User: The target is UPF0166 protein PYRAB06660 from Pyrococcus abyssi.

Target sequence: MVEVEHWNTLRLRIYIGENDRWEGKPLYKAIVEKLREMGIAGATVYRGIYGFGKKSRIHSSDVLRLSTDLPIVIEVVDRGHNIEKAVNVIKPMIKDGMITVEPTIVLWVGSKEEIKKFEEDAIAERR

Starting antibody Fv: VH: EVQLVQSGAEVKKPGSSVKVSCKASGYTFTSSVIHWVRQAPGQGLEWIGEIAPYNDNTNYNQKFKDRATLTVDKSTSTAYMELSSLRSEDTAVYYCARFRIDNTEGNYFDIWGQGTLVTVSS VL: DIQMTQSPSSVSASVGDRVTITCKASQGISSEPAWYQQKPGKSPKLLIYAANNRASGVPSRFSDSGSGTDFTLTISSLQPEDFATYFCQQLSFLSATFGGGTKVEIK

In silico complex, binder last:
């Protein structure tokens, strides 16, 4: 029987534009830095290669690095309280975009370092 | 240096509106979220809503959604809470409070305004 | 929305007593609550945040504990300046909820 780890975990997705800004830097970089400072287990940035969003403009990367304002999705899977804290500080930074949060089940984590981040840390809580 | 300074006490008649101001100083106004909370005499704290100055997004307690309006003026670093259709049970001290978005450690309000007494009486 | 149920609503205690105040969240995924102290006629002041972080100037007799839905604030040895009302607060996706408050009074 496979034991499923029952961490109270959420998947966060942040939908923004590549050219969005926060305090003079790319918004996606500012968000990733903030997530890292908060001790979030990890974050993955995806660049969309085609799509549309605000004002129905089509965004494309079919012309190498000439494409601008491509869709960016930042994805995080972490314990629910960490996702909640992240949303509290990230949502106010976004003028135009979307944030989704959904429950998920972390079935397996392949490294001790990652496992420690996802545990309701029994080692840290021995105190 | 970091302060939230609110407008003065007000006496209002039932059915009217009140607009309380909250002027921020000593920090970057757009790096925060302003929350509004009230306290009726002898009672606990009741959350009204929040506004993020950077994007003007608001979130309201459902109880107040139809009567409360939160706004900001970024040029003066001032937040406003307007409550309409006032009733005697709206008599309370109204507070603004700051949530910092440059804080990575928790979900708390670190600075509160001094409070504004709004009295609703005939 | 998440509700915070705080108990007791009041407590009468003597200087030196240990006082325990509880808050229960209606859902088990809420973040660690913040705790505030409010003296009569004054604004609330932040006491504890992010589990066991005391705000500047808060004495070590104040501590909190808990997880899931159940959280406590403890004053290990009550002092005269601790007679006040205490509130827990949770902030979930920018929506705040306060406990009903606990008034700590001199016996």
């Amino acid at each position: 029987m496979v034991e499923v780890e029952h961490w109270n975990t959420l998947r966060l997705r942040i939908y923004i534009g590549e050219n969005d800004r926060w305090e003079g830097k790319p918004l996606y970089k500012a968000i990733v830095e903030k997530l890292r400072e908060m001790g979030i287990a990890g974050a993955t940035v995806y660049r969309g290669i085609y799509g549309f969003g605000k004002k129905s403009r089509i965004h494309s990367s079919d012309v190498l690095r000439l494409s601008t304002d491509l869709p960016i999705v930042i994805e995080v899977v972490d314990r629910g309280h960490n996702i909640e804290k992240a949303v509290n500080v990230i949502k106010p930074m976004i003028k135009d975009g979307m944030i989704t949060v959904e429950p998920t089940i972390v079935l397996w984590v392949g490294s001790k370092e990652e496992i420690k981040k996802f545990e309701e840390d029994a080692i840290a809580e021995r105190r | 240096e970091v302060q939230l300074v609110q407008s003065g006490a007000e006496v209002k008649k039932p059915g009217s509106s009140v607009k309380v101001s909250c002027k921020a100083s000593g920090y970057t106004f757009t790096s925060s979220v302003i929350h509004w909370v009230r306290q009726a005499p002898g009672q606990g704290l009741e959350w009204i809503g929040e506004i993020a100055p950077y994007n003007d997004n608001t979130n309201y307690n459902q109880k107040f959604k139809d009567r409360a309006t939160l706004t900001v003026d970024k040029s003066t670093s001032t937040a406003y809470m307007e409550l309409s259709s006032l009733r005697s049970e709206d008599t309370a001290v109204y507070y603004c409070a700051r949530f910092r978005i440059d804080n990575t450690e928790g979900n708390y309000f670190d600075i509160w305004g001094q409070g504004t007494l709004v009295t609703v009486s005939s | 929305d998440i509700q915070m149920t705080q108990s007791p609503s009041s407590v009468s205690a003597s200087v030196g007593d240990r006082v325990t105040i509880t808050c229960k969240a209606s859902q088990g995924i809420s973040s660690e609550p913040a705790w505030y102290q409010q003296k009569p006629g004054k604004s609330p002041k932040l006491l504890i945040y992010a589990a066991n972080n005391r705000a500047s100037g808060v004495p070590s007799r104040f501590s909190d504990s808990g997880s899931g839905t159940d959280f406590t604030l403890t004053i290990s040895s009550l002092q005269p300046e601790d007679f006040a009302t205490y509130f827990c607060q949770q902030l979930s996706f920018l929506s705040a909820t306060f406990g009903g408050g606990t008034k700590v009074e001199i016996k």

Reply: All structures and binding changes here are computed predictions, unconfirmed by measurement.

User: Numbering each chain sequentially, with HC or LC marking antibody residues and target residues unmarked, I'm thinking about HC Asn55 to Ser with LC Ile29 to Ser. The asparagine hydrogen-bonds to the backbone of Lys91 and Ile94, while the isoleucine has no stable contact. Worth it?

Reply: Probably, yes. A slight gain in binding is predicted, making this the current lead. HC Ser55 gives up those bonds but still rests against Lys95, and HC Asn57 takes over the bond to Ile94. LC Ser29 reaches Asn8. Either small polar residue could account for the gain.

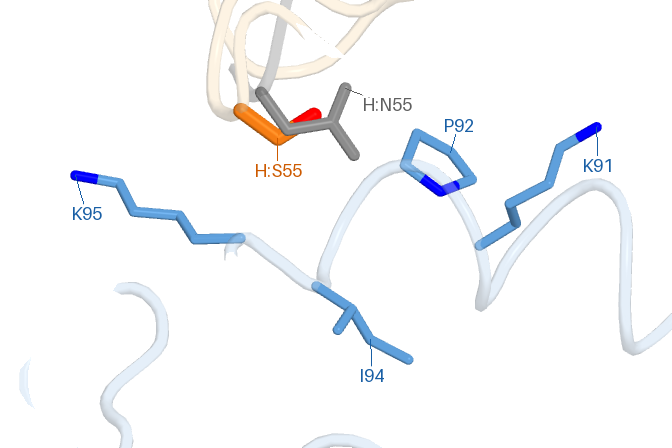
HC Asn55 to Ser, with the old side chain gray, the new one orange, and target Lys91, Pro92, Ile94 and Lys95 blue. In every panel, a dashed line is a polar contact in that particular model; the text counts only contacts that most of the models share.

User: LC Phe93 lies against Glu84, Val87 and Val101. Is it true that LC Phe93 to Leu, with the reversions HC Ser55 to Asn and LC Ser29 to Ile, would leave binding unaffected?

Reply: No, binding is predicted to drop. The reversions restore the HC Asn55 bonds and remove the Asn8 contact. Leucine no longer reaches Val101, so it may underfill this hydrophobic patch, though its effect isn't isolated.

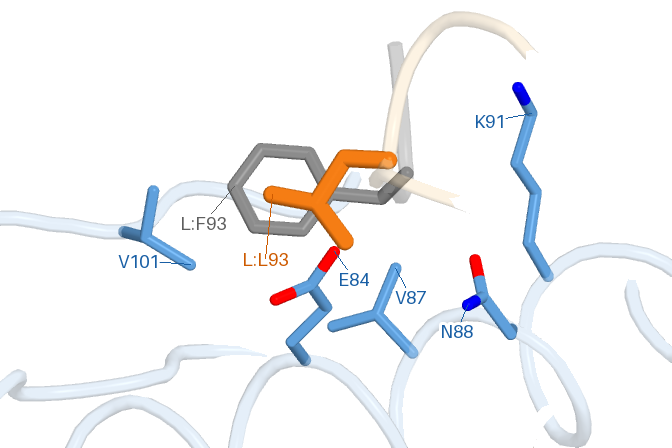
LC Phe93 to Leu, with target Glu84, Val87 and Val101.

User: HC Asn57 bonds to the Ile94 backbone, while LC Ser30 and LC Ser92 only graze the target. Say whether HC Asn57 to Arg, LC Ser30 to Asn and LC Ser92 to Gly together hurt or help.

Reply: They help predicted binding, and all three join the current lead. HC Arg57 bonds to the backbone of both Ile94 and Lys95. LC Asn30 bonds to Asn8 and, backbone to backbone, to His81, while the LC Gly92 backbone bonds to Asn88. Longer hydrogen-bond donors and a more flexible loop may share the credit.

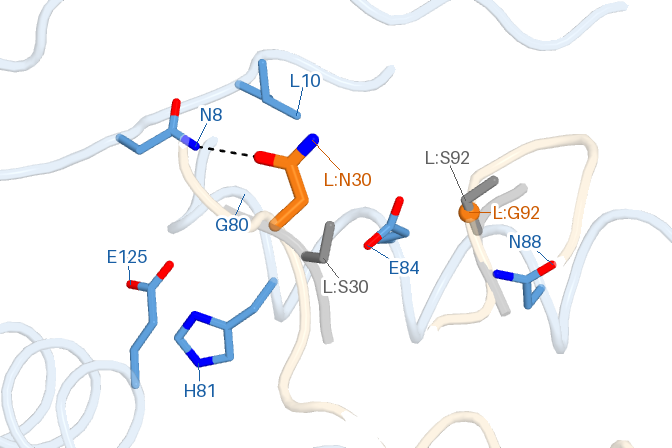
LC Ser30 to Asn and LC Ser92 to Gly, with target Asn8, His81, Glu84 and Asn88.

User: Assuming a variant with HC Asp102 to Asn, LC Pro33 to Val and LC Ser95 to Thr were built, would it beat the current lead? The aspartate brushes Lys34, and the others make no lasting contact.

Reply: Probably not; it is expected to fall slightly short. HC Asn102 only skims Glu23 and Lys34, and HC Ile101 loses its backbone bond to Lys34. Removing a negative charge beside that lysine may be the cost.

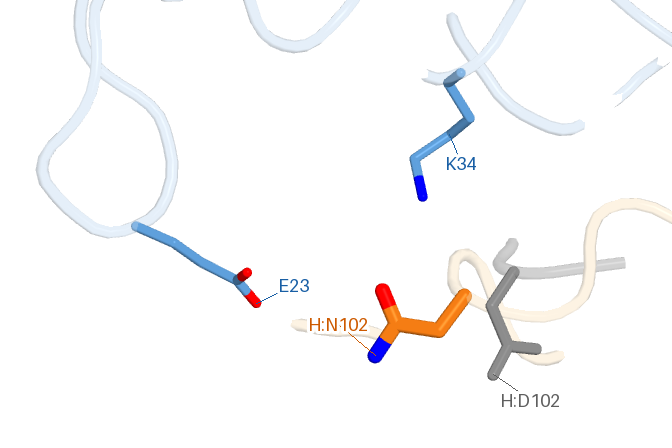
HC Asp102 to Asn, with target Glu23 and Lys34.

User: HC Arg57 holds the Ile94 and Lys95 backbone, and LC Leu94 just reaches Lys91. Rate HC Arg57 to Tyr with LC Leu94 to Trp: helps, hurts, or neutral?

Reply: Hurts, by prediction. Tyrosine bonds to Lys91 instead, and the salt bridge from HC Glu50 to that lysine disappears. The tryptophan finds no stable partner, so added bulk apparently fails to repay the lost polar contacts.

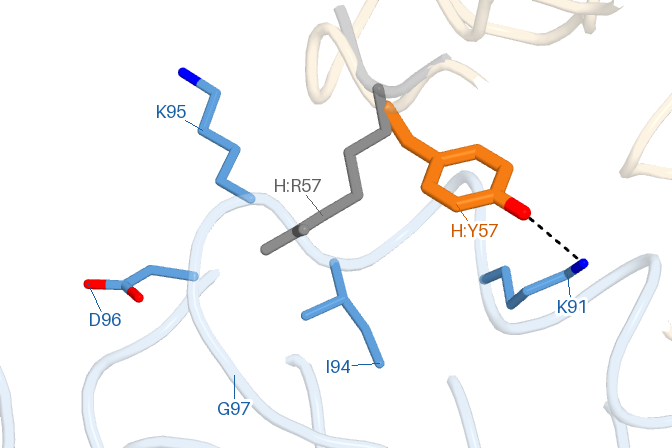
HC Arg57 to Tyr, with target Lys91, Ile94 and Lys95.

User: What's the binding verdict on LC Ser31 to Tyr with LC Phe93 to Trp? The serine bonds to Glu84, and the phenylalanine nestles among Leu10, Ile83, Glu84, Val87 and Val101.

Reply: Unfavorable: much weaker predicted binding. Tyrosine trades Glu84 for His81, Glu125 and Arg126. Tryptophan bonds to Glu84 but leaves Ile83 and Val87, and HC Arg57 loses both backbone bonds. The larger rings may disturb how the whole antibody seats.

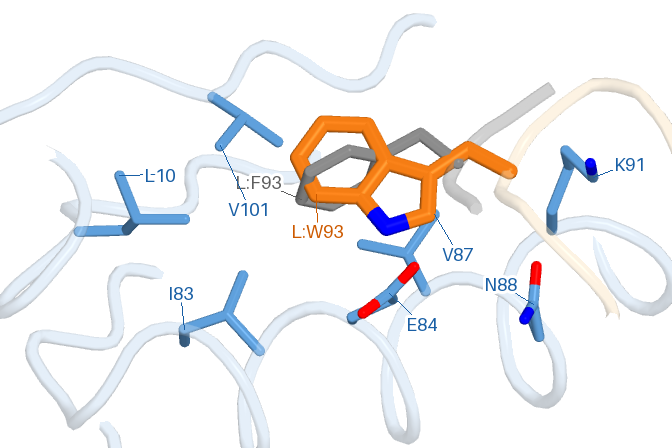
LC Phe93 to Trp, with target Leu10, Ile83, Glu84, Val87 and Val101.

User: I'm thinking about HC Arg100 to Asp, HC Glu105 to Tyr and LC Pro33 to Val. Only the glutamate meets the target, faintly, at Lys85. Worth it?

Reply: Probably, yes. A gain in binding is predicted, and this becomes the current lead. The mutated residues add no contacts, but HC Asp102 now forms a salt bridge with Lys34. Replacing a nearby arginine might free that aspartate or reshape its loop, though no single mutation can be credited.

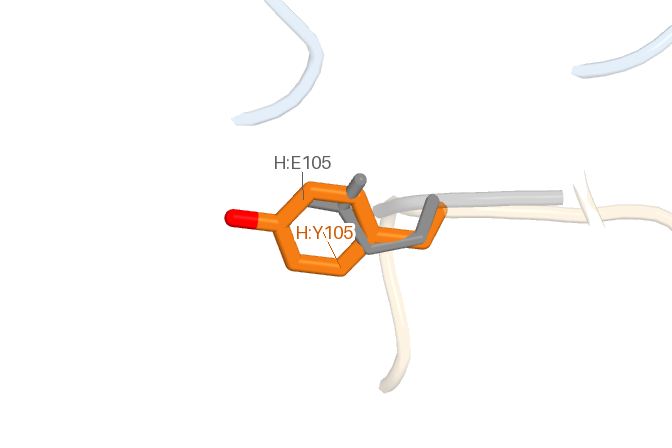
HC Glu105 to Tyr, with no target residue near enough to draw.

User: HC Tyr54 bonds to the Arg21 backbone and rests on Trp22, Met93 and Lys95, while LC Glu32 pairs with Lys85. Is it true that HC Tyr54 to Ile with LC Glu32 to Tyr would leave binding unaffected?

Reply: No, modelled binding drops. Isoleucine only grazes the surface the ring covered, and LC Tyr32 exchanges the salt bridge for contact with His81. Both losses plausibly matter.

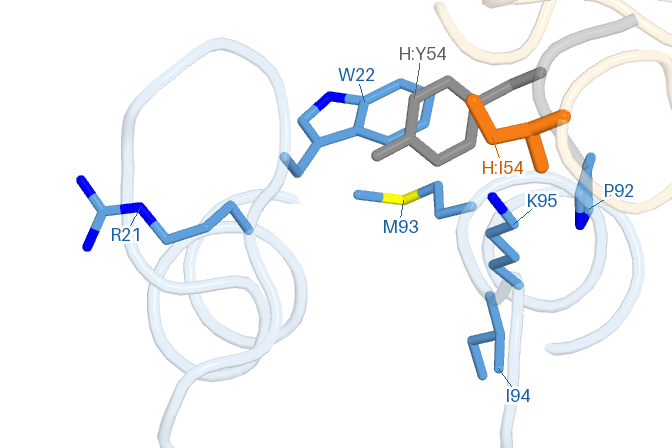
HC Tyr54 to Ile, with target Arg21, Trp22, Met93 and Lys95.

User: Say whether HC Asn107 to Gln, LC Gly92 to Ser and LC Phe93 to Leu hurt or help. The existing residues contact Lys85, Asn88 and the Val87 patch, respectively.

Reply: Neither; predicted binding is about level, so the current lead stays. Leucine loses Ile83 and Val101, and serine loses the Asn88 bond. The longer HC Gln107 bonds to Asn88 and the Lys85 backbone, which may compensate.

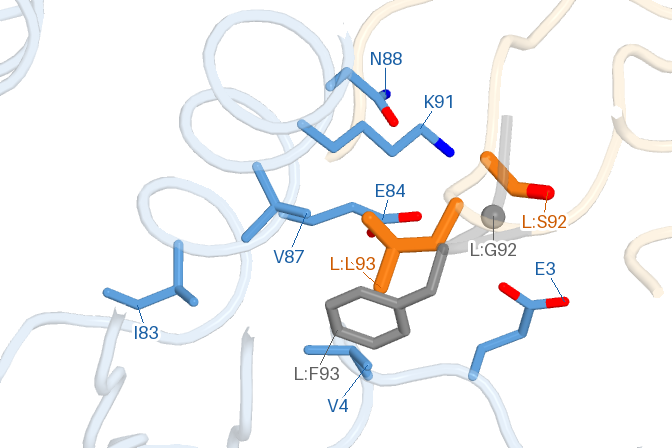
LC Phe93 to Leu and LC Gly92 to Ser, with target Ile83, Glu84, Val87 and Asn88.

User: HC Glu50 and HC Asp102 form salt bridges with Lys91 and Lys34, and LC Phe93 covers its patch. Would a variant with HC Glu50 to Gln, HC Asp102 to Tyr and LC Phe93 to His beat the current lead?

Reply: Probably not; it is predicted to fall far short. No reliable binding arrangement emerges, so there are no new contacts to interpret. Removing two charge pairs while putting a polar ring on a hydrophobic surface is a plausible cause.

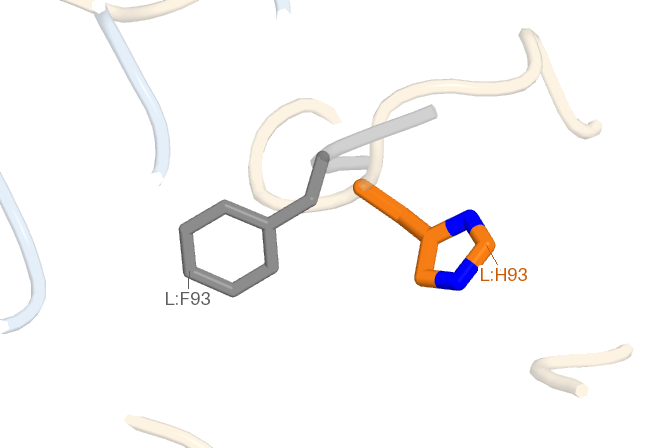
LC Phe93 to His, with the old binder overlaid on the new pose and no target residue near enough to draw.

User: Rate HC Tyr54 to Ile, HC Asn103 to Trp and LC Leu94 to Glu: helps, hurts, or neutral? The tyrosine lies on Trp22, Met93 and Lys95, and the others lightly touch Val89 and Lys91.

Reply: Hurts badly, according to the prediction. The antibody cannot be placed with confidence, so contacts don't explain the result. The drop exceeds that of the earlier HC Ile54 variant, suggesting that the added bulk or charge also costs something.

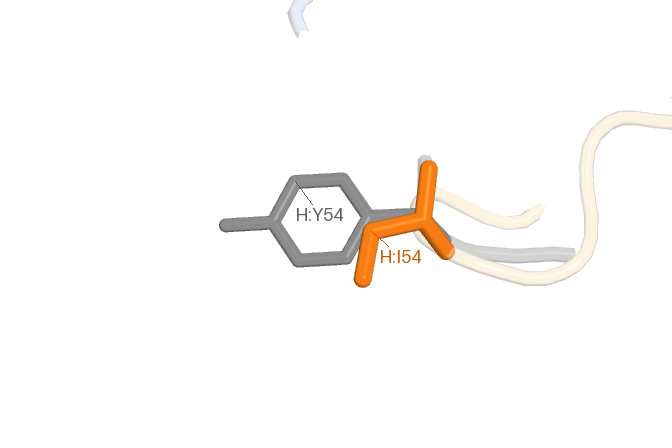
HC Tyr54 to Ile, with the old binder overlaid on the new pose and no target residue within drawing range.

User: What's the binding verdict on HC Thr30 to Trp, HC Tyr54 to Ile and LC Phe93 to Leu? The threonine brushes Trp22, and the two rings cover the Trp22 and Val87 patches.

Reply: Unfavorable: far weaker binding is expected. Tryptophan settles against Trp22, but isoleucine keeps only Lys95, and leucine loses Ile83 and Val101. The antibody shifts and the Lys34 salt bridge breaks, probably because two aromatic anchors shrink at once.

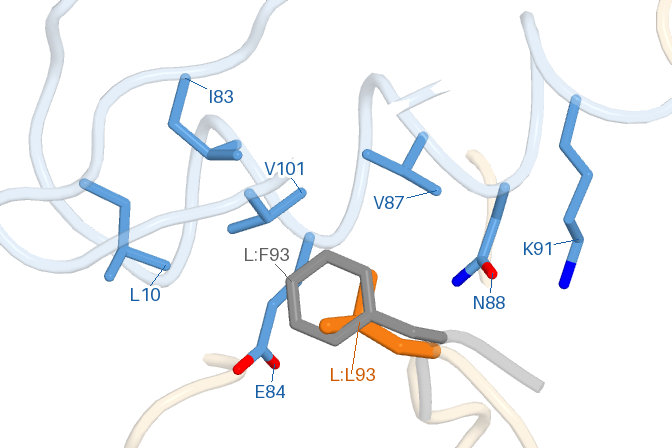
LC Phe93 to Leu, with target Ile83, Val87 and Val101.

User: I'm thinking about HC Phe99 to His with LC Phe93 to Leu. The first ring sits on Asn88 and Val89, the second on Ile83, Glu84, Val87 and Val101. Worth it?

Reply: Probably not; binding is predicted to fall. Histidine keeps Asn88 but loses Val89, and leucine again misses Ile83 and Val101. Thinner hydrophobic coverage of this helix is the likely reason.

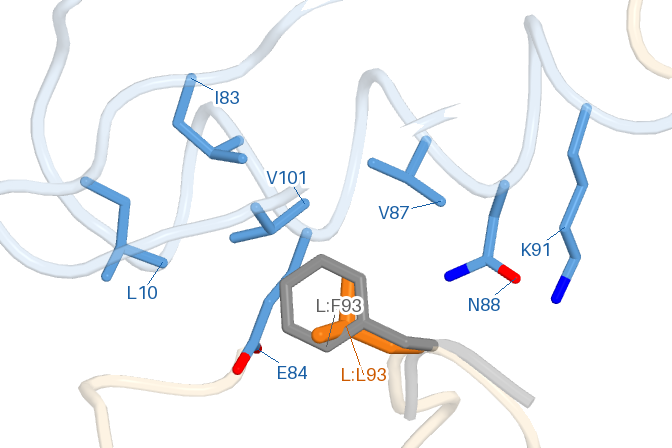
LC Phe93 to Leu, with target Ile83, Glu84, Val87 and Val101.

User: Is it true that HC Tyr54 to Arg with LC Ser29 to Ile would leave binding unaffected? The tyrosine contacts Arg21, Trp22, Met93 and Lys95, and the serine skims Asn8 and Glu125.

Reply: No, computed binding drops. Arginine bonds to the Arg21 and Met93 backbone and still meets Trp22, but it loses Lys95. The isoleucine makes no stable contact. A positive charge may suit the area around Lys95 less well than a flat ring.

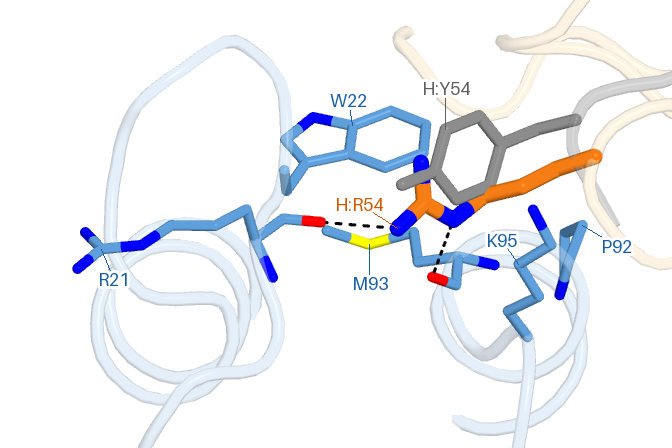
HC Tyr54 to Arg, with target Arg21, Trp22, Met93 and Lys95.

User: Say whether HC Thr30 to Met, LC Asn30 to Thr and LC Leu91 to Gln hurt or help. At present the threonine grazes Trp22, the asparagine lies against Gly80 and Glu84, and the leucine meets Asn88.

Reply: Neither, by prediction, and the current lead stays. Methionine adds little, LC Thr30 only brushes His81, and LC Gln91 gains a hydrogen bond to Asn88. Gains and losses may cancel.

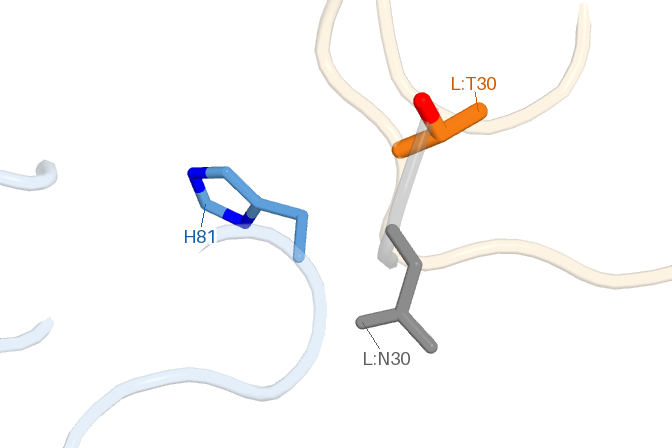
LC Asn30 to Thr beside target His81, with the old binder overlaid on the new pose.

User: Assuming a variant with HC Asn107 to Gln, LC Asn30 to Ser and LC Phe93 to Leu were built, would it beat the current lead? The first position touches Lys85, the second Gly80 and Glu84, and the third the Val87 patch.

Reply: Probably not; they are predicted to be about even. Serine and leucine both give up packing, while glutamine again bonds to Asn88 and the Lys85 backbone. LC Leu93 breaks even only in variants with HC Gln107, which supports compensation without proving it.

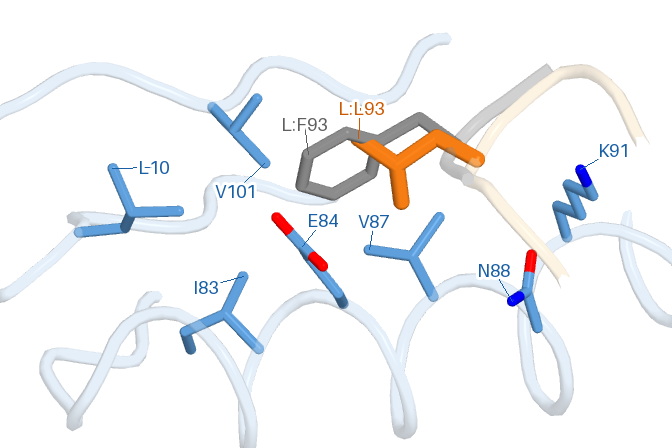
LC Phe93 to Leu, with target Glu84, Val87, Asn88 and Val101.

User: Which design comes out best overall?

Reply: The current lead, with HC Ser55, HC Arg57, HC Asp100, HC Tyr105, LC Ser29, LC Asn30, LC Val33 and LC Gly92. It is predicted to bind far better than the start, with moderate confidence in the modelled interface.

Final sequence: VH: EVQLVQSGAEVKKPGSSVKVSCKASGYTFTSSVIHWVRQAPGQGLEWIGEIAPYSDRTNYNQKFKDRATLTVDKSTSTAYMELSSLRSEDTAVYYCARFDIDNTYGNYFDIWGQGTLVTVSS VL: DIQMTQSPSSVSASVGDRVTITCKASQGSNSEVAWYQQKPGKSPKLLIYAANNRASGVPSRFSDSGSGTDFTLTISSLQPEDFATYFCQQLGFLSATFGGGTKVEIK

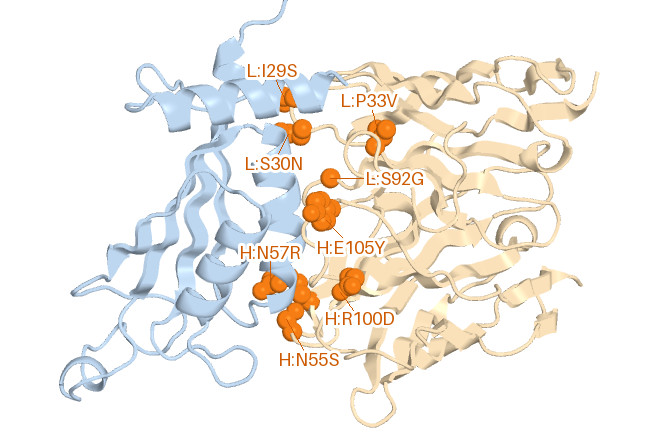
The final complex, with the target pale blue, the binder pale orange and the side chains that differ from the start as orange spheres.

User: What does this target want from a binder?

Reply: The predictions favor aromatic rings on two patches: HC Tyr54 against Trp22, Met93 and Lys95, and LC Phe93 against Ile83, Val87 and Val101. HC Phe99 and HC Ile101 add hydrophobic cover at Val89.

Around these, they favor acidic side chains facing the target's lysines, with HC Glu50 at Lys91, HC Asp102 at Lys34 and LC Glu32 at Lys85. They also favor hydrogen bonds to Asn88 and a long donor such as HC Arg57 for the Ile94 and Lys95 backbone.

They argue against isoleucine or arginine at HC 54, tryptophan or histidine at LC 93, leucine there without compensating contacts, and removing several salt bridges together. Every variant combines mutations, so these preferences for single positions remain inferences.